Student: The target is an ArsR family transcriptional regulator from Pseudomonadota.

Target sequence: MPDYNQHMAGHRRLNILNLLDNALVYTLNEVDVKAQLAALGQNVSTDTLRGDLQWLHEQGLVYAKHEAGIWVTTLTSRGGDVRMGLSEVPGVARPEPK

Starting binder: SDEGSSEDDERLSKEFVKEVLKDNEKKIIKMVKNGITEEEITNLFVKHFEKNRSFYMKEPLPGLGKNGFPELIKQLKIEMDKKLKKIKAKQ

The two are predicted to dock like this:
Amino acid sequence: MPDYNQHMAGHRRLNILNLLDNALVYTLNEVDVKAQLAALGQNVSTDTLRGDLQWLHEQGLVYAKHEAGIWVTTLTSRGGDVRMGLSEVPGVARPEPK
Amino acid sequence: SDEGSSEDDERLSKEFVKEVLKDNEKKIIKMVKNGITEEEITNLFVKHFEKNRSFYMKEPLPGLGKNGFPELIKQLKIEMDKKLKKIKAKQ
């Protein structure tokens, strides 16, 4: 069973929410998200990233839209709750306590 | 057609920008505390909107006409100046 791939996707999705939380206007385009994920050691294809963004959008955690050939994504209020651990969504890793 | 009136563009842009600056107030205060100048803070937001122009012109600002983006940038500069003056006055 490929638990590793599901585990990695869950952490990648949490990282995306955190990157958006730290961004101006809570918004990043996909080039910026991809670059910032790579800086965290999560190098993924554009197709994989877009899959995560679409999945997060379908869960109501982000608002993702394809404009002018690039995806732009904004954190929603619910996505903010999930990244803080105030809510849980299966498929997003829980934030670790500090 | 792309006929948002200049008065509608001004009003919508101002309302949107005020909400953006309210939602980002903690980040703006942090930048001020870190010594980032008013011009640099404003330019960071301007560059953000320019980089994502197509997104903002369709979501969240579907009511702006084709030429409404310059009005958005104008209102950003006006409202950021007001916000930064308020932040400084509360020091």

All structures and outcomes here come from comparing computed predictions, not from measurements.

The first mutation is E59N, in the binder's helix 2. E59 lies against target Y63 and forms a salt bridge with target K65. What happens?

Tutor: The design is more likely to bind, by the model, and becomes the incumbent, the best so far. N59 still touches K65 but trades the salt bridge for a hydrogen bond to target E67. Removing a negative charge near E67 may help.

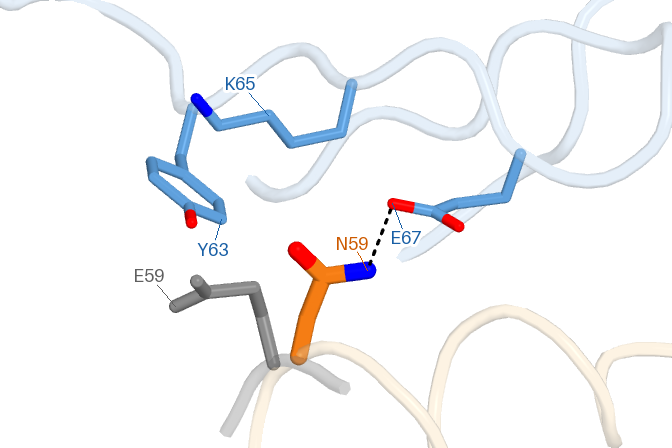
E59N beside target Y63, K65 and E67, with the old side chain gray, the new one orange and target residues blue. Dashes in these pictures mark polar contacts in a single prediction; the text counts only contacts that most of the models share.

Student: What about N52Y, S54P and A89K? In helix 2, N52 grazes target N29 and V72, and S54 grazes target A68. A89, in helix 3, has no steady contact.

Tutor: The score is about level, so the incumbent stays. Y52 rests against target T27, L28, N29 and V72 and hydrogen-bonds to the N29 backbone, while P54 and K89 make little or no contact. The extra contacts bring no net gain in this combination.

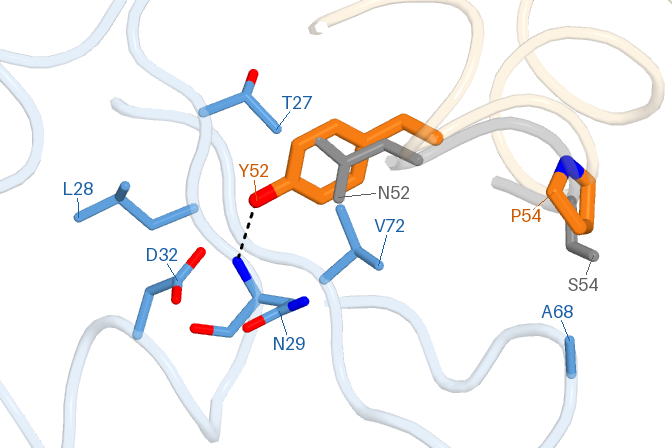
N52Y and S54P with target T27, L28, N29, A68 and V72.

Student: L44Q changes a helix 2 leucine that just brushes target L24. How does it fare?

Tutor: It is superior by the score and joins N59 in the incumbent. Q44 also only brushes L24, so the contacts don't explain the gain.

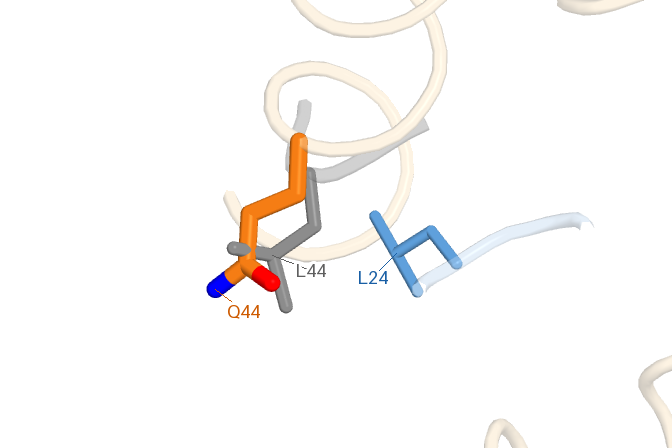
L44Q beside target L24.

Student: And H48Y? This helix 2 histidine sits against target L24, V25 and T27.

Tutor: By the model, that design is far less likely to bind, and it cannot be placed reliably on the target. Tyrosine may be too large for the space.

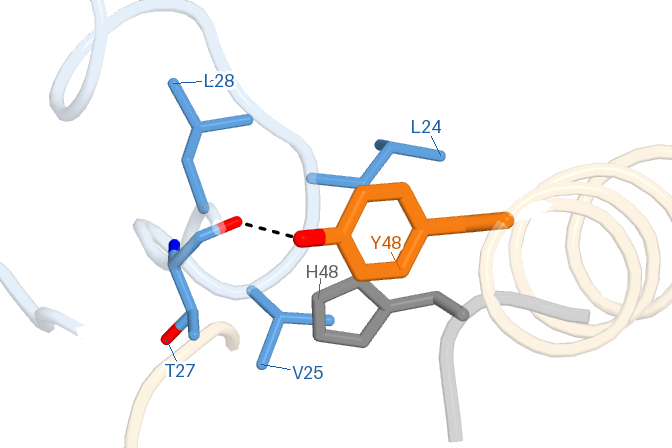
H48Y with target L24, V25, T27 and L28.

Student: Binder Y56, also in helix 2, leans on target V25. What does Y56V do?

Tutor: The result is far inferior by the score, with no dependable predicted complex. Valine may be too short to fill the tyrosine's place.

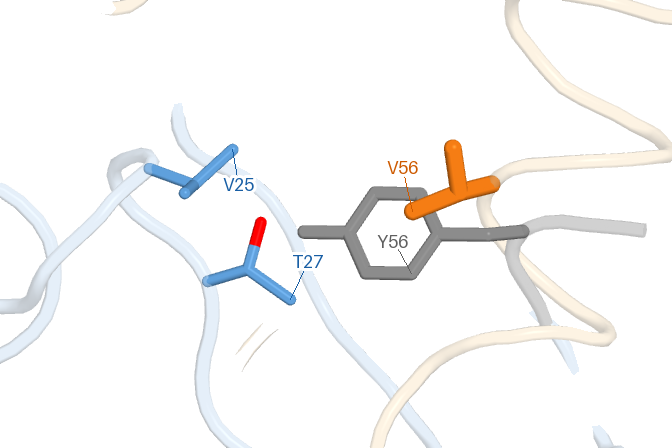
Y56V near target V25 and T27.

Student: What of I28L, at a helix 1 position with no steady target contact?

Tutor: The model finds it about as likely to bind, and it is not kept. The leucine makes no steady contact either. Binder K27 loses its hydrogen bond to the target A23 backbone, apparently at little cost.

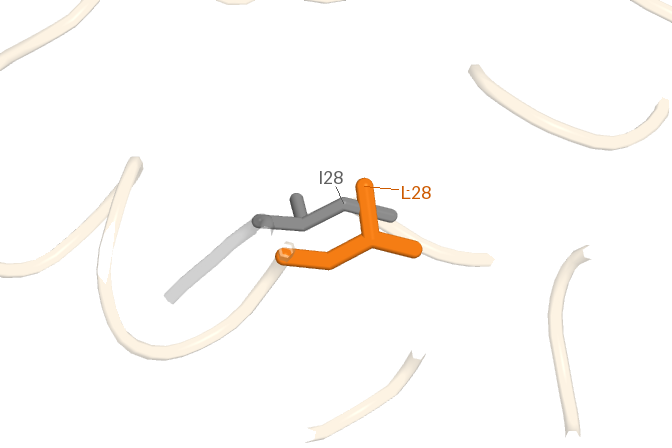
I28L, with no target residue near enough to draw.

Student: Next come S54L, F55L and N59Q together. S54 skims target E67 and A68, and F55 nestles among target Y63, K65, E67 and V72. N59 now hydrogen-bonds to Y63 and E67 and touches K65.

Tutor: This design is much less likely to bind, by the model, and its placement is uncertain. Losing the F55 ring or lengthening the amide at 59 could spoil the fit, but their effects cannot be separated.

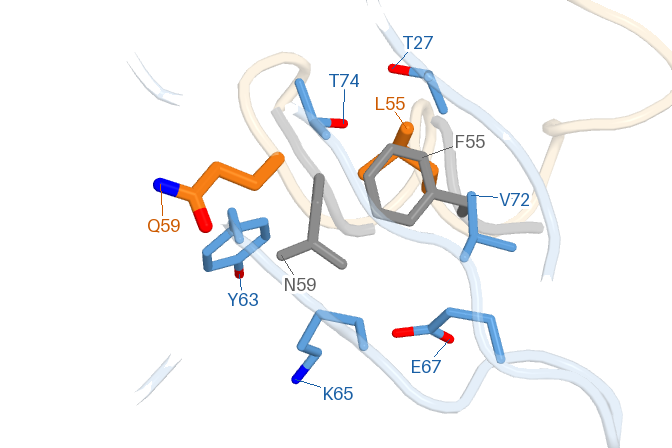
F55L and N59Q laid onto the earlier design's pose, with target Y63, K65, E67 and V72.

Student: Suppose I28L comes with Q44L and N59E. I28 has no steady partner, Q44 brushes target L24, and N59 bonds to target Y63 and E67.

Tutor: By the score, that is far inferior. Positions 28 and 44 keep their contacts as they are. E59 regains the salt bridge to target K65 and keeps the Y63 bond, but both it and binder F55 lose E67. The design undoes both retained mutations, which probably explains the drop.

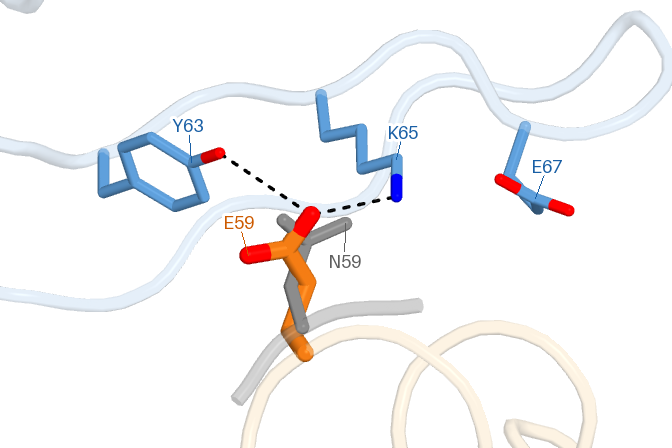
N59E with target Y63, K65 and E67.

Student: And N59W alone, replacing that same hydrogen-bonding asparagine?

Tutor: It is less likely to bind, by the model. W59 lies against target Y63 and T74 without the hydrogen bonds, suggesting that a large ring does not make up for them.

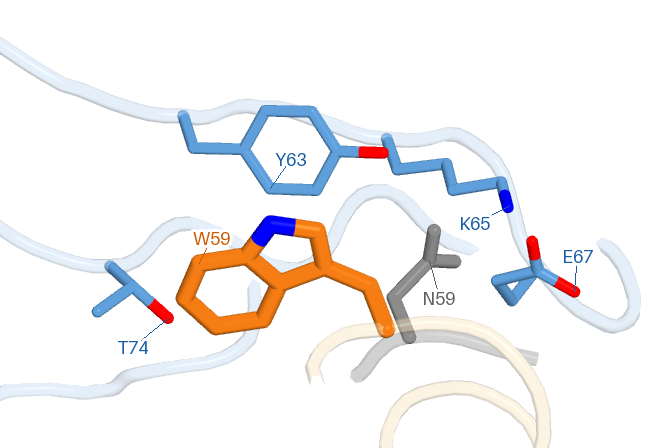
N59W with target Y63, K65, E67 and T74.

Student: In helix 1, binder N24 hydrogen-bonds to the backbone of target V25. How does N24M do?

Tutor: It comes out far inferior by the score. M24 touches target L24, V25 and Y26, but the hydrogen bond is gone, and binder Y56 loses V25. Backbone groups need polar partners when buried, so methionine probably cannot do the amide's job.

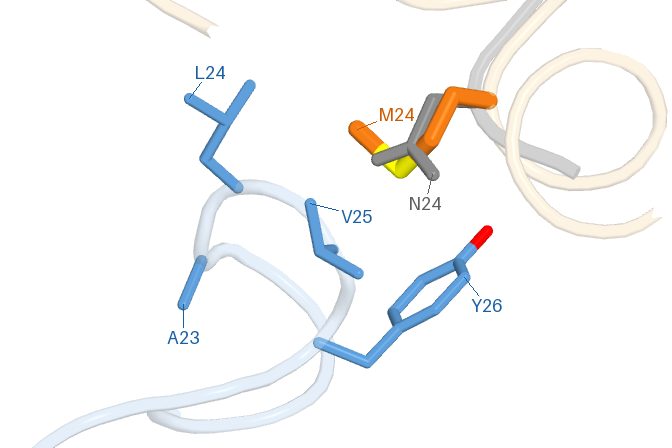
N24M with target A23, L24, V25 and Y26.

Student: What happens with Y56F, at the tyrosine resting on target V25?

Tutor: The model makes it far less likely to bind and gives no trustworthy arrangement. Since phenylalanine keeps the ring, size alone cannot explain both mutations here. Each removes the hydroxyl, which may matter, though the contacts don't show why.

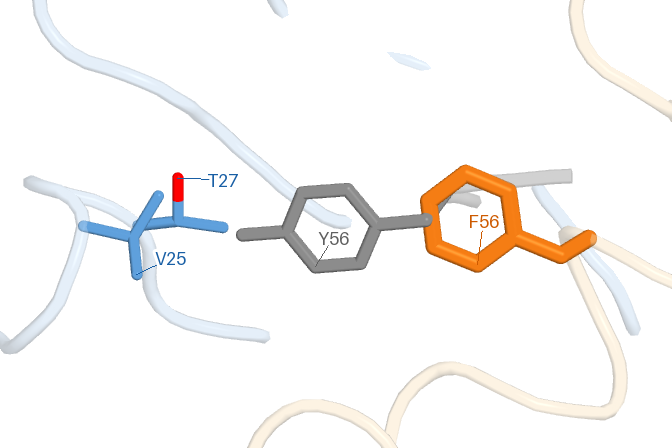
Y56F laid onto the earlier design's pose, near target V25 and T27.

Student: Consider D8E, D23E and N59E. In helix 1, D8 has no steady contact and D23 hydrogen-bonds through its backbone to target Y26. N59 bonds to target Y63 and E67.

Tutor: The combination is far inferior by the score. E8 gains no contact and E23 keeps the backbone bond, but E59 only grazes target K65, and binder Y56 loses target V25. Glutamate near E67 is again a suspect, though it is not isolated here.

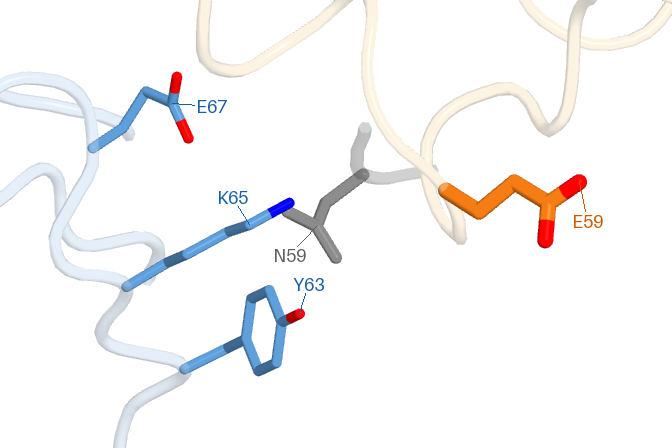
N59E beside target Y63, K65 and E67.

Student: K51, in helix 2, forms a salt bridge with target D32. What follows from K51N?

Tutor: Binding becomes much less likely, by the model. N51 has no steady target contact, presumably because it lacks the reach and positive charge to pair with D32.

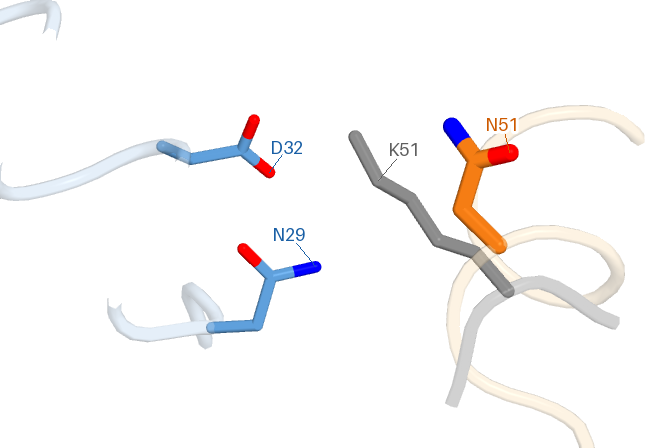
K51N near target N29 and D32.

Student: How about K27H, Q44N and N52D? K27, in helix 1, hydrogen-bonds to the backbone of target D21 and A23 and lies along target N22 and Y26. Q44 skims target L24, and N52 skims target N29 and V72.

Tutor: That design is far inferior by the score, with no reliable placement. Histidine may not reach the backbone carbonyls as lysine does, but the other mutations could contribute.

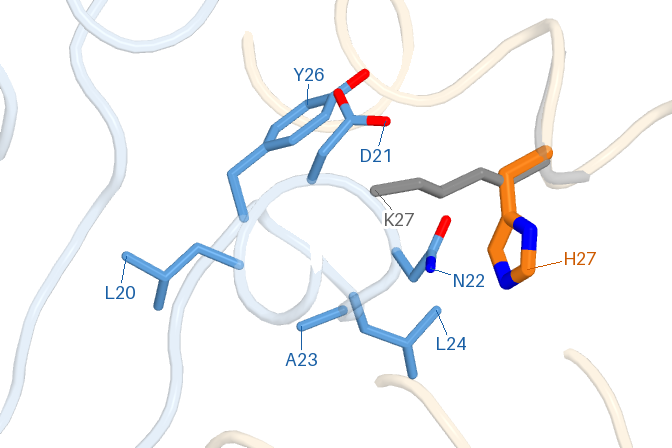
K27H laid onto the earlier design's pose, with target D21, N22, A23 and Y26.

Student: D2S is in a binder loop, and E38I and P60I are in helix 2. None of the old residues steadily touches the target. What is the result?

Tutor: The design is more likely to bind, by the model, and all three enter the incumbent. I60 now rests on target Y63, while S2 and I38 have no steady contact. Binder H48 loses target L24, F55 loses target E67, and N59 loses its hydrogen bond to Y63. The new hydrophobic contact is a plausible cause of the gain, but no mutation can take sole credit.

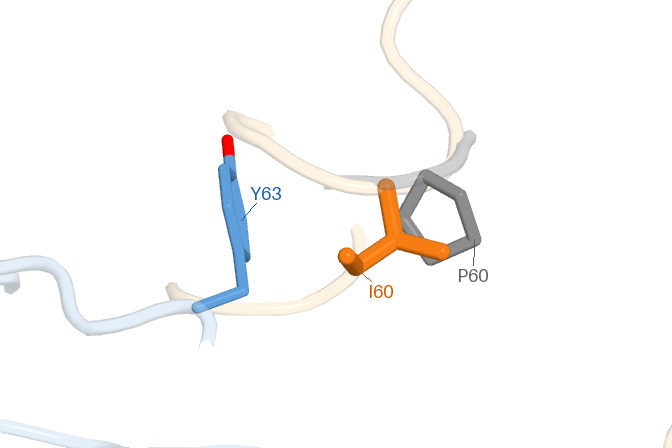
P60I beside target Y63.

Student: Binder F55 now sits against target Y63, K65 and V72. What does F55V do?

Tutor: By the score it is far inferior, and the model cannot settle on a complex. A small branched side chain probably cannot cover the strand surface that the ring spans.

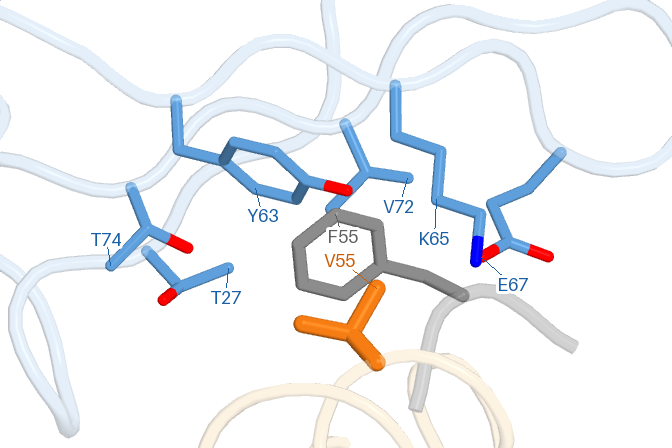
F55V with target Y63, K65, E67 and V72.

Student: And F49Y, where a helix 2 phenylalanine touches target V25?

Tutor: It is less likely to bind, by the model. Y49 still touches V25, so the contacts offer no explanation. The hydroxyl may be poorly accommodated in nonpolar surroundings.

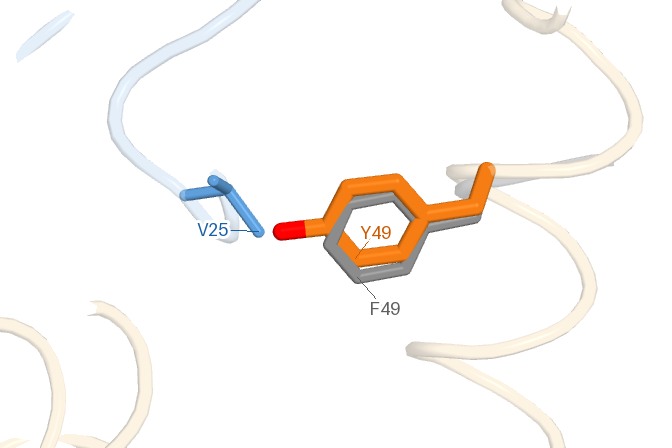
F49Y beside target V25.

Student: Which design is best overall?

Tutor: The incumbent carrying D2S, E38I, L44Q, E59N and P60I. It is far superior to the start by the score, and its interface is predicted with confidence.

Final binder: SSEGSSEDDERLSKEFVKEVLKDNEKKIIKMVKNGITIEEITNQFVKHFEKNRSFYMKNILPGLGKNGFPELIKQLKIEMDKKLKKIKAKQ

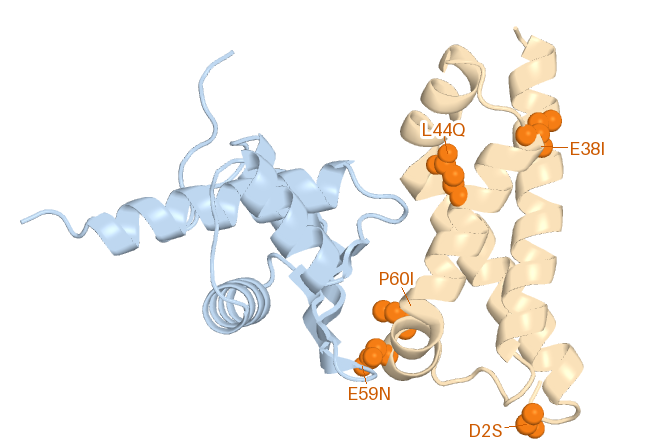
The final complex, with the target pale blue, the binder pale orange and side chains that differ from the start as orange spheres.

Student: What does this target want from a binder?

Tutor: The predictions favor nonpolar cover for the target loop around L24 and V25, supplied by binder V20, F45 and F49, with histidine at 48 alongside. They also favor polar partners for the nearby target backbone, namely asparagine at 24 and probably lysine at 27, and a long, positive side chain at 51 for target D32.

On the target's strands, they prefer phenylalanine at 55 over Y63, K65 and V72, and asparagine at 59 bonding to E67, possibly helped by isoleucine at 60 against Y63. Binder Q44 and Y56 are favored too, although neither makes a substantial contact in the final model.

The predictions argue against tyrosine at 48 or 49, valine at 55, glutamate or tryptophan at 59, and giving up the polar interactions of binder N24 or K51.